Nanobody design against NADH-quinone oxidoreductase subunit C

The target is NADH-quinone oxidoreductase subunit C from an Armatimonadota bacterium.

Target sequence: MDVSETQAEKCVAVEKVRECFPEYFRDASTFRGEQTLVIAREGLLPVLQLLRDDPHLRFDFLADLTAVDFLPREPRFDIVYHLKSLSRNVRLRVKVGVPEEDAVIESAVALWPGAEWLEREVFDLFGICFRNHPDLRRILLPDEWEGHPLRKDFPMGKVAVSFTKTRAL

Starting nanobody, numbered sequentially: QVQLVESGGGLVQAGGSLRLSCGASGTTFIPNNMGWYRQASGKQRELVASITSEGIISYADSVKGRFTISRDNAKNTVYLQMNSLKPEDTAVYYCKAVLFPRRDTNVYWGQGTQVTVSS

Modelled complex:
Amino acid sequence: MDVSETQAEKCVAVEKVRECFPEYFRDASTFRGEQTLVIAREGLLPVLQLLRDDPHLRFDFLADLTAVDFLPREPRFDIVYHLKSLSRNVRLRVKVGVPEEDAVIESAVALWPGAEWLEREVFDLFGICFRNHPDLRRILLPDEWEGHPLRKDFPMGKVAVSFTKTRAL
Amino acid sequence: QVQLVESGGGLVQAGGSLRLSCGASGTTFIPNNMGWYRQASGKQRELVASITSEGIISYADSVKGRFTISRDNAKNTVYLQMNSLKPEDTAVYYCKAVLFPRRDTNVYWGQGTQVTVSS
Repeated sequence: MDVSETQAEKCVAVEKVRECFPEYFRDASTFRGEQTLVIAREGLLPVLQLLRDDPHLRFDFLADLTAVDFLPREPRFDIVYHLKSLSRNVRLRVKVGVPEEDAVIESAVALWPGAEWLEREVFDLFGICFRNHPDLRRILLPDEWEGHPLRKDFPMGKVAVSFTKTRAL
Repeated sequence: QVQLVESGGGLVQAGGSLRLSCGASGTTFIPNNMGWYRQASGKQRELVASITSEGIISYADSVKGRFTISRDNAKNTVYLQMNSLKPEDTAVYYCKAVLFPRRDTNVYWGQGTQVTVSS
């Protein structure tokens, strides 16, 4: 019973996105029971709203928001939203490609207030800007820090020199 | 059953303005998402603007600052105010509504209204 309902719920999320927003649908996959949905950046808010509010889906919890740098891939970055339906105990991963030359995506804070902190972390470490974020500023690194250390092309010598000078006390 | 009717299209000079309207009839549900899409001759249909029942708005980059989407949930109507129109805005504009009834999700499209912007 529960296994059957869980499998149907995973399929239902992908099918509803394909039905409602085929123009933003890019891919869907399952790996070790984890369902992943890939969408176009332009459809982020409409698709996430569907996932949160559709009465058969109800992904009401944003468990995590991360980014991955796939240099030299184009688009260079994935933004990864880890969603959970608390009432149904079902998870869904949503990935959105973001290009290096326009590293901007809409903020999800209007959908899940918990996105605020997570988006600042991604901005700080990757330099991906979140449009309409209420307070997009550095949270992990000092304000005077230059660059974004989780980018693959971040110069390690720059970081190492800075830490060496600090530790040469 | 559910029908979307667009109005407000027409011919306008570059730099001019138009206001599109789209009313949804045949339902008592407030659509969770309403939006405007456009299709120029020989091109694929693209998002122009969308708005949720809670007022969450998304715009295509090409229209930001020039177009404004709004909705009246009591009338199940969505509006697109188009200012500073350019010839590249010439297209058939389609209204889309996504309804989340408790058991099913339903997608509806209007028939489209032509917008032509002359040089």

All structures and binding effects here are computed predictions, not experimental results.

Step 1. With Asn33→Tyr + Ile56→Phe, the binder likely ranks far above the starting sequence. In CDR1, Asn33 only grazes target Phe21 and Pro46, whereas Tyr33 rests against both. In CDR2, Phe56 keeps target Ala110 and Leu111 and adds Leu45. Both rings plausibly cover more nonpolar surface, and binder Ser53 gains a hydrogen bond to target Gln49. This becomes the parent sequence.

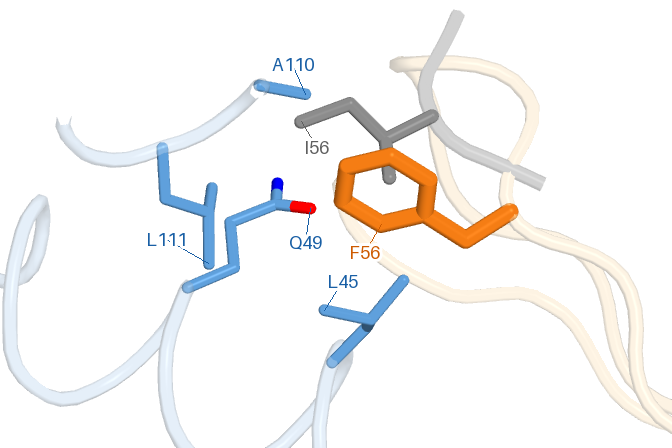
Ile56→Phe near target Leu45, Ala110 and Leu111, with the old side chain gray, the new one orange and target residues blue. Throughout, dashed lines are the polar contacts of just the one model drawn; only those that persist from model to model count as bonds in the text.

Step 2. All told, the Tyr33→Asp + Phe100→Lys variant is predicted to bind far more weakly than the parent sequence. No reliable binding arrangement emerges. Charges probably suit neither Tyr33's nonpolar site nor that of CDR3 Phe100, which lies against target Gln49, Leu50 and Asp53. The pair is dropped.

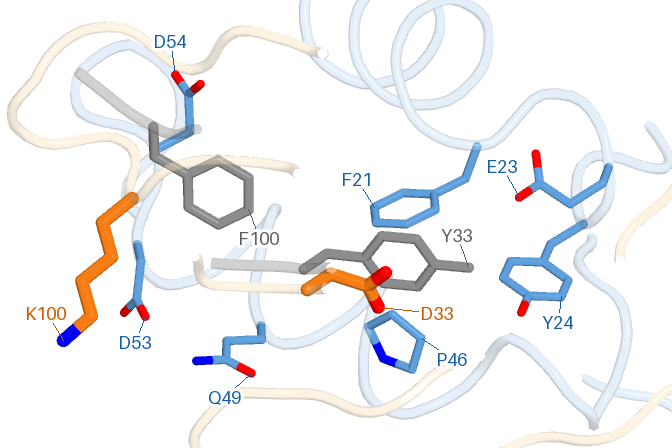
Tyr33→Asp + Phe100→Lys, with target Phe21, Pro46, Gln49 and Asp53.

Step 3. Introduced into the binder, Glu54→Ile + Arg103→Gly leaves predicted affinity about the same. Ile54 still touches target Gln49 but loses both a salt bridge to Arg52 and an unfavorable approach to Asp53, effects that may cancel. Gly103 retains the hydrogen bond to target His56, which uses the binder's backbone. The parent sequence stays.

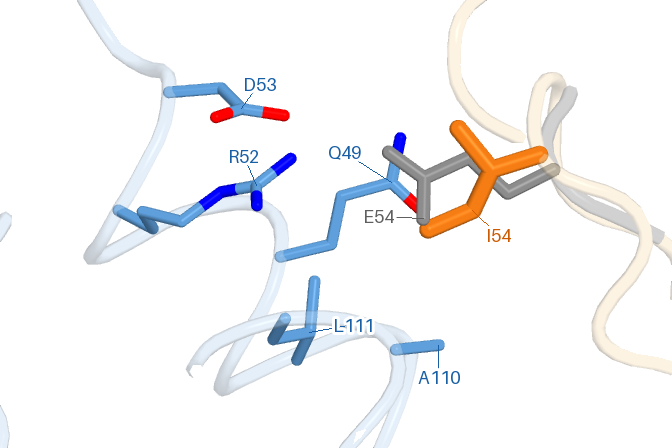
Glu54→Ile beside target Gln49, Arg52 and Asp53.

Step 4. Versus the parent sequence, Val98→Tyr + Pro101→Leu is expected to bind far worse. In CDR3, Val98 sits against target Cys20 and Phe21; Tyr98 trades Cys20 for Leu50. Leu101 loses proline's light touch on target Pro55. Extra bulk or a looser loop could be responsible, and neither substitution is kept.

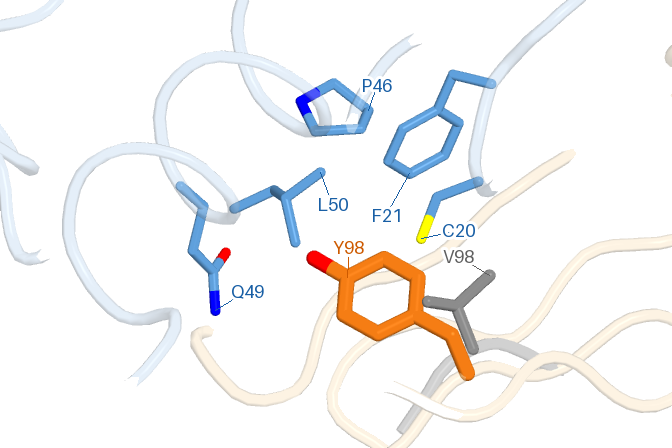
Val98→Tyr among target Cys20, Phe21 and Leu50.

Step 5. Due to Tyr33→Phe + Lys96→Arg, the modelled interaction is severely undermined. Phe33 preserves the contacts with target Phe21 and Pro46. CDR3 Lys96 bonds to the target's Cys20 backbone and forms a salt bridge with Glu23; Arg96 bonds to the Glu19 and Cys20 backbones but loses the bridge. Its broader tip may fit less well. Both are discarded.

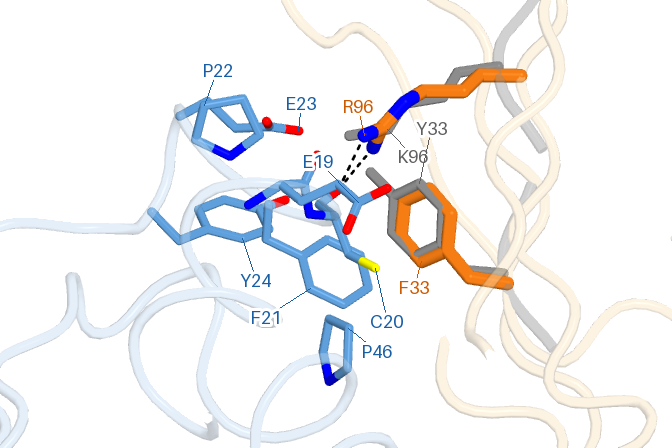
Tyr33→Phe + Lys96→Arg, with target Glu19, Cys20, Phe21, Glu23 and Pro46.

Step 6. With Ser50→Glu + Ser53→Thr, the binder likely ranks below the parent sequence. In CDR2, Glu50 turns a faint contact with target Tyr24 into a hydrogen bond, but Thr53 loses serine's bond to target Gln49. Binder Leu47 and Thr52 also lose contact with target Tyr24 and Pro46, respectively. The losses apparently outweigh the gains, and the pair is dropped.

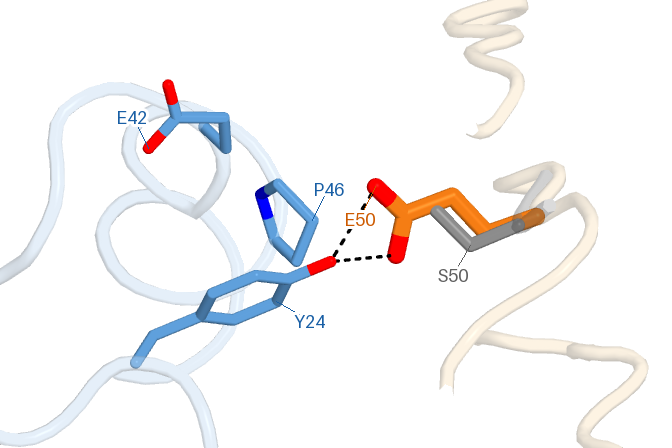
Ser50→Glu near target Tyr24, Glu42 and Pro46.

Step 7. All told, the Tyr33→Gly + Arg102→Lys variant is predicted to bind far more weakly, and the parent sequence stands. The binder finds no dependable placement. Arg102 only skims target Pro55 and His56, and lysine keeps its charge, so stripping the ring from target Phe21 and Pro46 is the likelier cause.

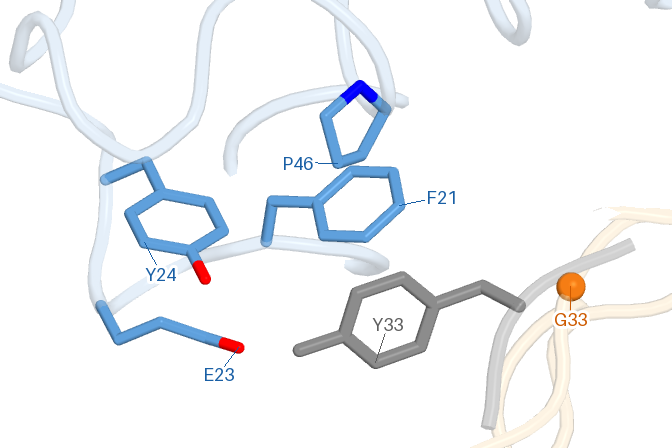
Tyr33→Gly beside target Phe21 and Pro46.

Step 8. Introduced into the binder, Glu54→Leu + Ser58→Val improves predicted affinity. Leu54 keeps target Gln49 while shedding the attraction to Arg52 and repulsion from Asp53. Ser58 brushes target Glu42, and Val58 also brushes Tyr24 and Pro46. Binder Thr52 gains a hydrogen bond to target Gln49. Step 3 shows similar changes at 52 and 54 without benefit, so valine or leucine's shape may matter. This becomes the parent sequence.

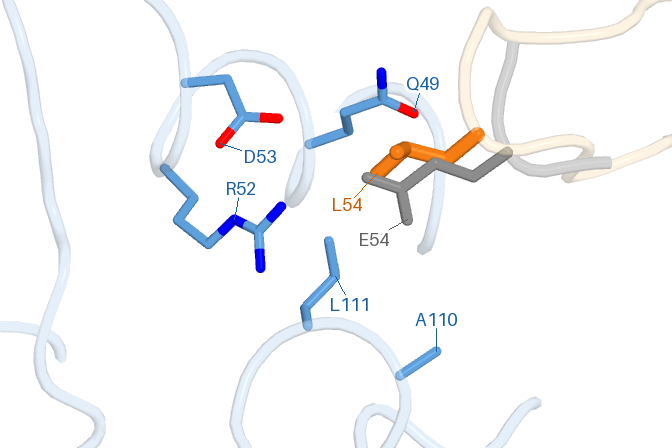
Glu54→Leu beside target Gln49, Arg52 and Asp53.

Step 9. Versus the parent sequence, Ser53→Asp + Phe56→Leu is expected to bind worse. Asp53 preserves the hydrogen bond to target Gln49 but brings negative charge to an already acidic surface. Leu56 holds target Leu45 and Leu111 yet loses Ala110, suggesting that the ring covers this patch better. Neither is kept.

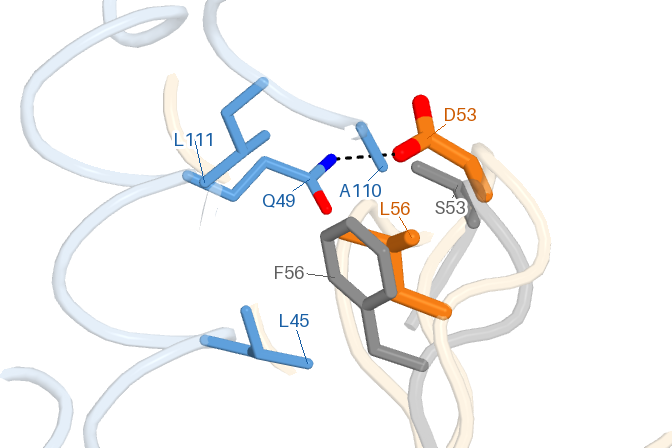
Ser53→Asp + Phe56→Leu, with target Leu45, Gln49, Ala110 and Leu111.

Step 10. Due to Thr52→Val + Leu54→Phe, the modelled interaction is undermined. Val52 still meets target Pro46 but, lacking a hydroxyl, cannot bond to Gln49. Phe54 extends to target Leu45, Ala110 and Leu111, while binder Phe56 loses the last two, so the rings seem to compete for one patch. The parent sequence stays.

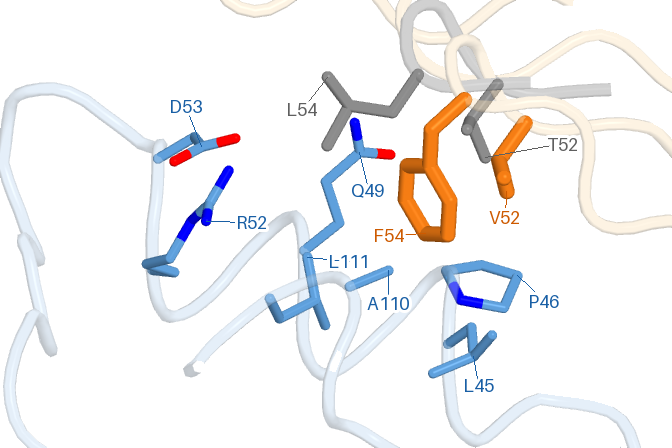
Thr52→Val + Leu54→Phe, with target Pro46, Gln49, Ala110 and Leu111.

Step 11. With Val58→Met + Lys96→Pro, the binder likely ranks far below the parent sequence. Pro96 cannot reproduce lysine's bonds to target Cys20 and Glu23 and makes no lasting contact. The binder docks differently, perhaps for want of that anchor, with Met58 now against target Pro113. Both are discarded.

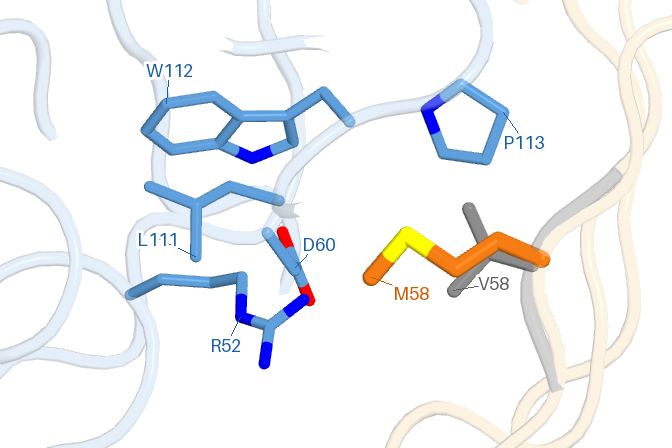
Val58→Met near target Trp112 and Pro113, with the old binder superposed on the new pose.

Step 12. All told, the Leu54→Tyr + Lys96→Arg variant is predicted to bind far more weakly. Tyr54 keeps target Gln49 and adds a hydrogen bond to Asp53, while Arg96 this time retains both the Cys20 bond and the Glu23 bridge on the target. The contacts do not explain the decline, though both Arg96 variants fare poorly. The pair is dropped.

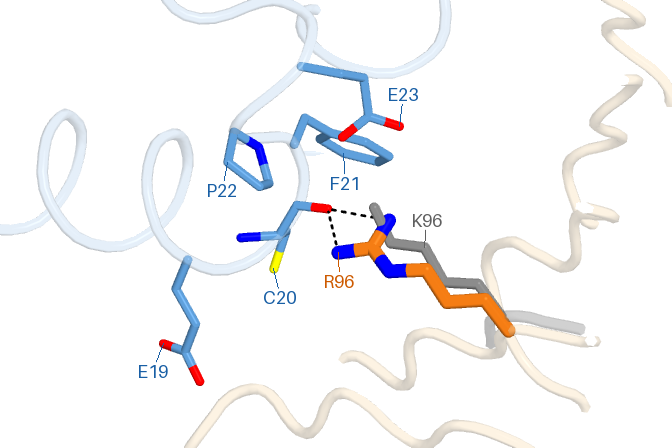
Lys96→Arg beside target Cys20 and Glu23.

Step 13. Introduced into the binder, Tyr33→Phe + Phe100→Ile compromises predicted affinity. Phe33 keeps target Phe21 and Pro46, and Ile100 keeps Leu50, Asp53 and Asp54. Binder Thr105 and Val107 lose target Lys16 and Glu19, respectively, although binder Asp104 picks up Lys16. A subtle CDR3 shift or the missing hydroxyl may be the cost. Neither is kept.

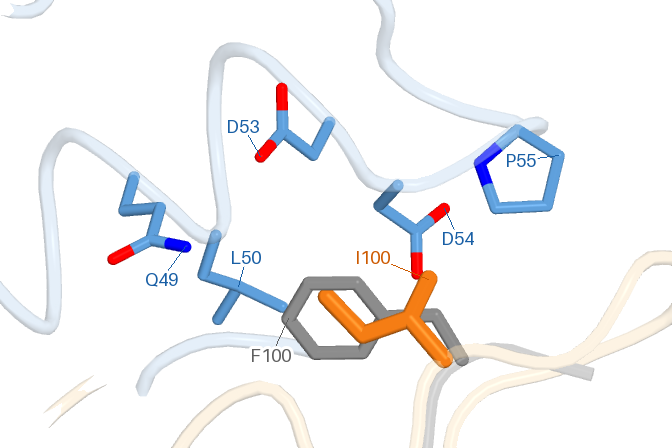
Phe100→Ile against target Leu50, Asp53 and Asp54.

Step 14. Versus the parent sequence, Leu54→Glu + Phe100→Val is expected to bind worse. Glu54 restores the salt bridge to target Arg52, but the small Val100 reaches only Asp53, giving up Leu50 and Asp54. Binder Thr52 also loses its bond to target Gln49. The bridge apparently cannot compensate, and the parent sequence stands.

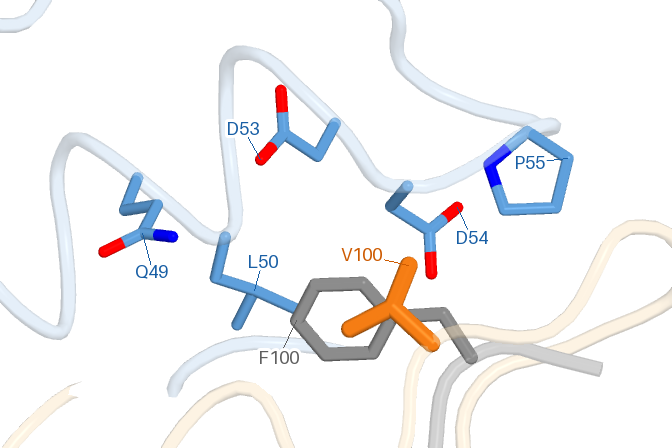
Phe100→Val near target Leu50, Asp53 and Asp54.

Step 15. Due to Tyr33→Arg + Arg103→Lys, the modelled interaction is severely undermined. No convincing complex forms. Position 103 bonds to target His56 through its backbone and tolerates glycine in step 3, so suspicion falls on the charge placed against target Phe21 and Pro46. Both are discarded.

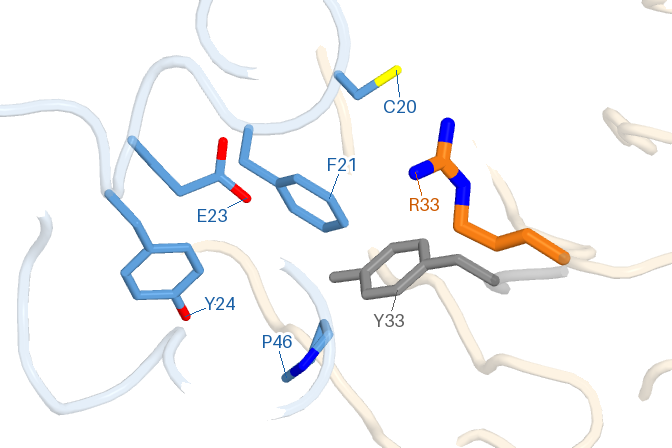
Tyr33→Arg beside target Phe21 and Pro46.

Step 16. With Asn32→Phe + Tyr33→Ser, the binder likely ranks alongside the parent sequence. Ser33 keeps target Phe21 but loses Pro46. Whereas Asn32 only grazes target Gln49, Phe32 lies against Phe21, Gln49 and Leu50, so a neighboring ring may make up for the missing one. The pair is not adopted.

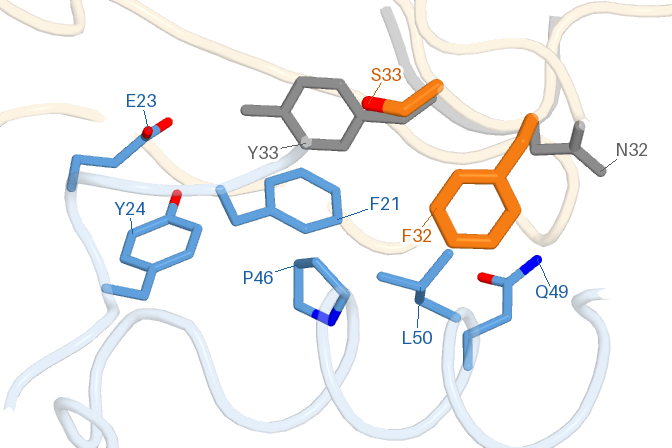
Asn32→Phe + Tyr33→Ser, with target Phe21, Pro46, Gln49 and Leu50.

The best design overall comes from step 8 and carries Asn33→Tyr + Glu54→Leu + Ile56→Phe + Ser58→Val. It is predicted to bind far better than the starting nanobody, with a confidently modelled interface.

Final sequence: QVQLVESGGGLVQAGGSLRLSCGASGTTFIPNYMGWYRQASGKQRELVASITSLGFIVYADSVKGRFTISRDNAKNTVYLQMNSLKPEDTAVYYCKAVLFPRRDTNVYWGQGTQVTVSS

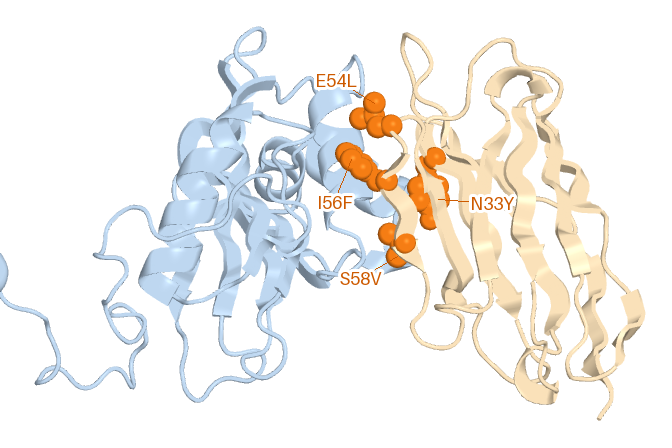
The final complex, with the target pale blue, the binder pale orange and side chains that differ from the start as orange spheres.

The predictions favor aromatic side chains at three sites: binder Tyr33 on target Phe21 and Pro46, binder Phe56 on target Leu45, Ala110 and Leu111, and binder Phe100 on target Leu50, Asp53 and Asp54. Binder Lys96 suits the target's Cys20 backbone and Glu23, which framework Tyr37 also bonds. Small hydroxyl side chains at binder 52 and 53 suit target Gln49, and aliphatic ones suit 54, 58 and 98.

Because substitutions come in pairs, individual effects remain inferences. On that basis, the predictions disfavor charge or glycine at binder 33, smaller or charged residues at 100, arginine or proline at 96, and rings at 54 or 98.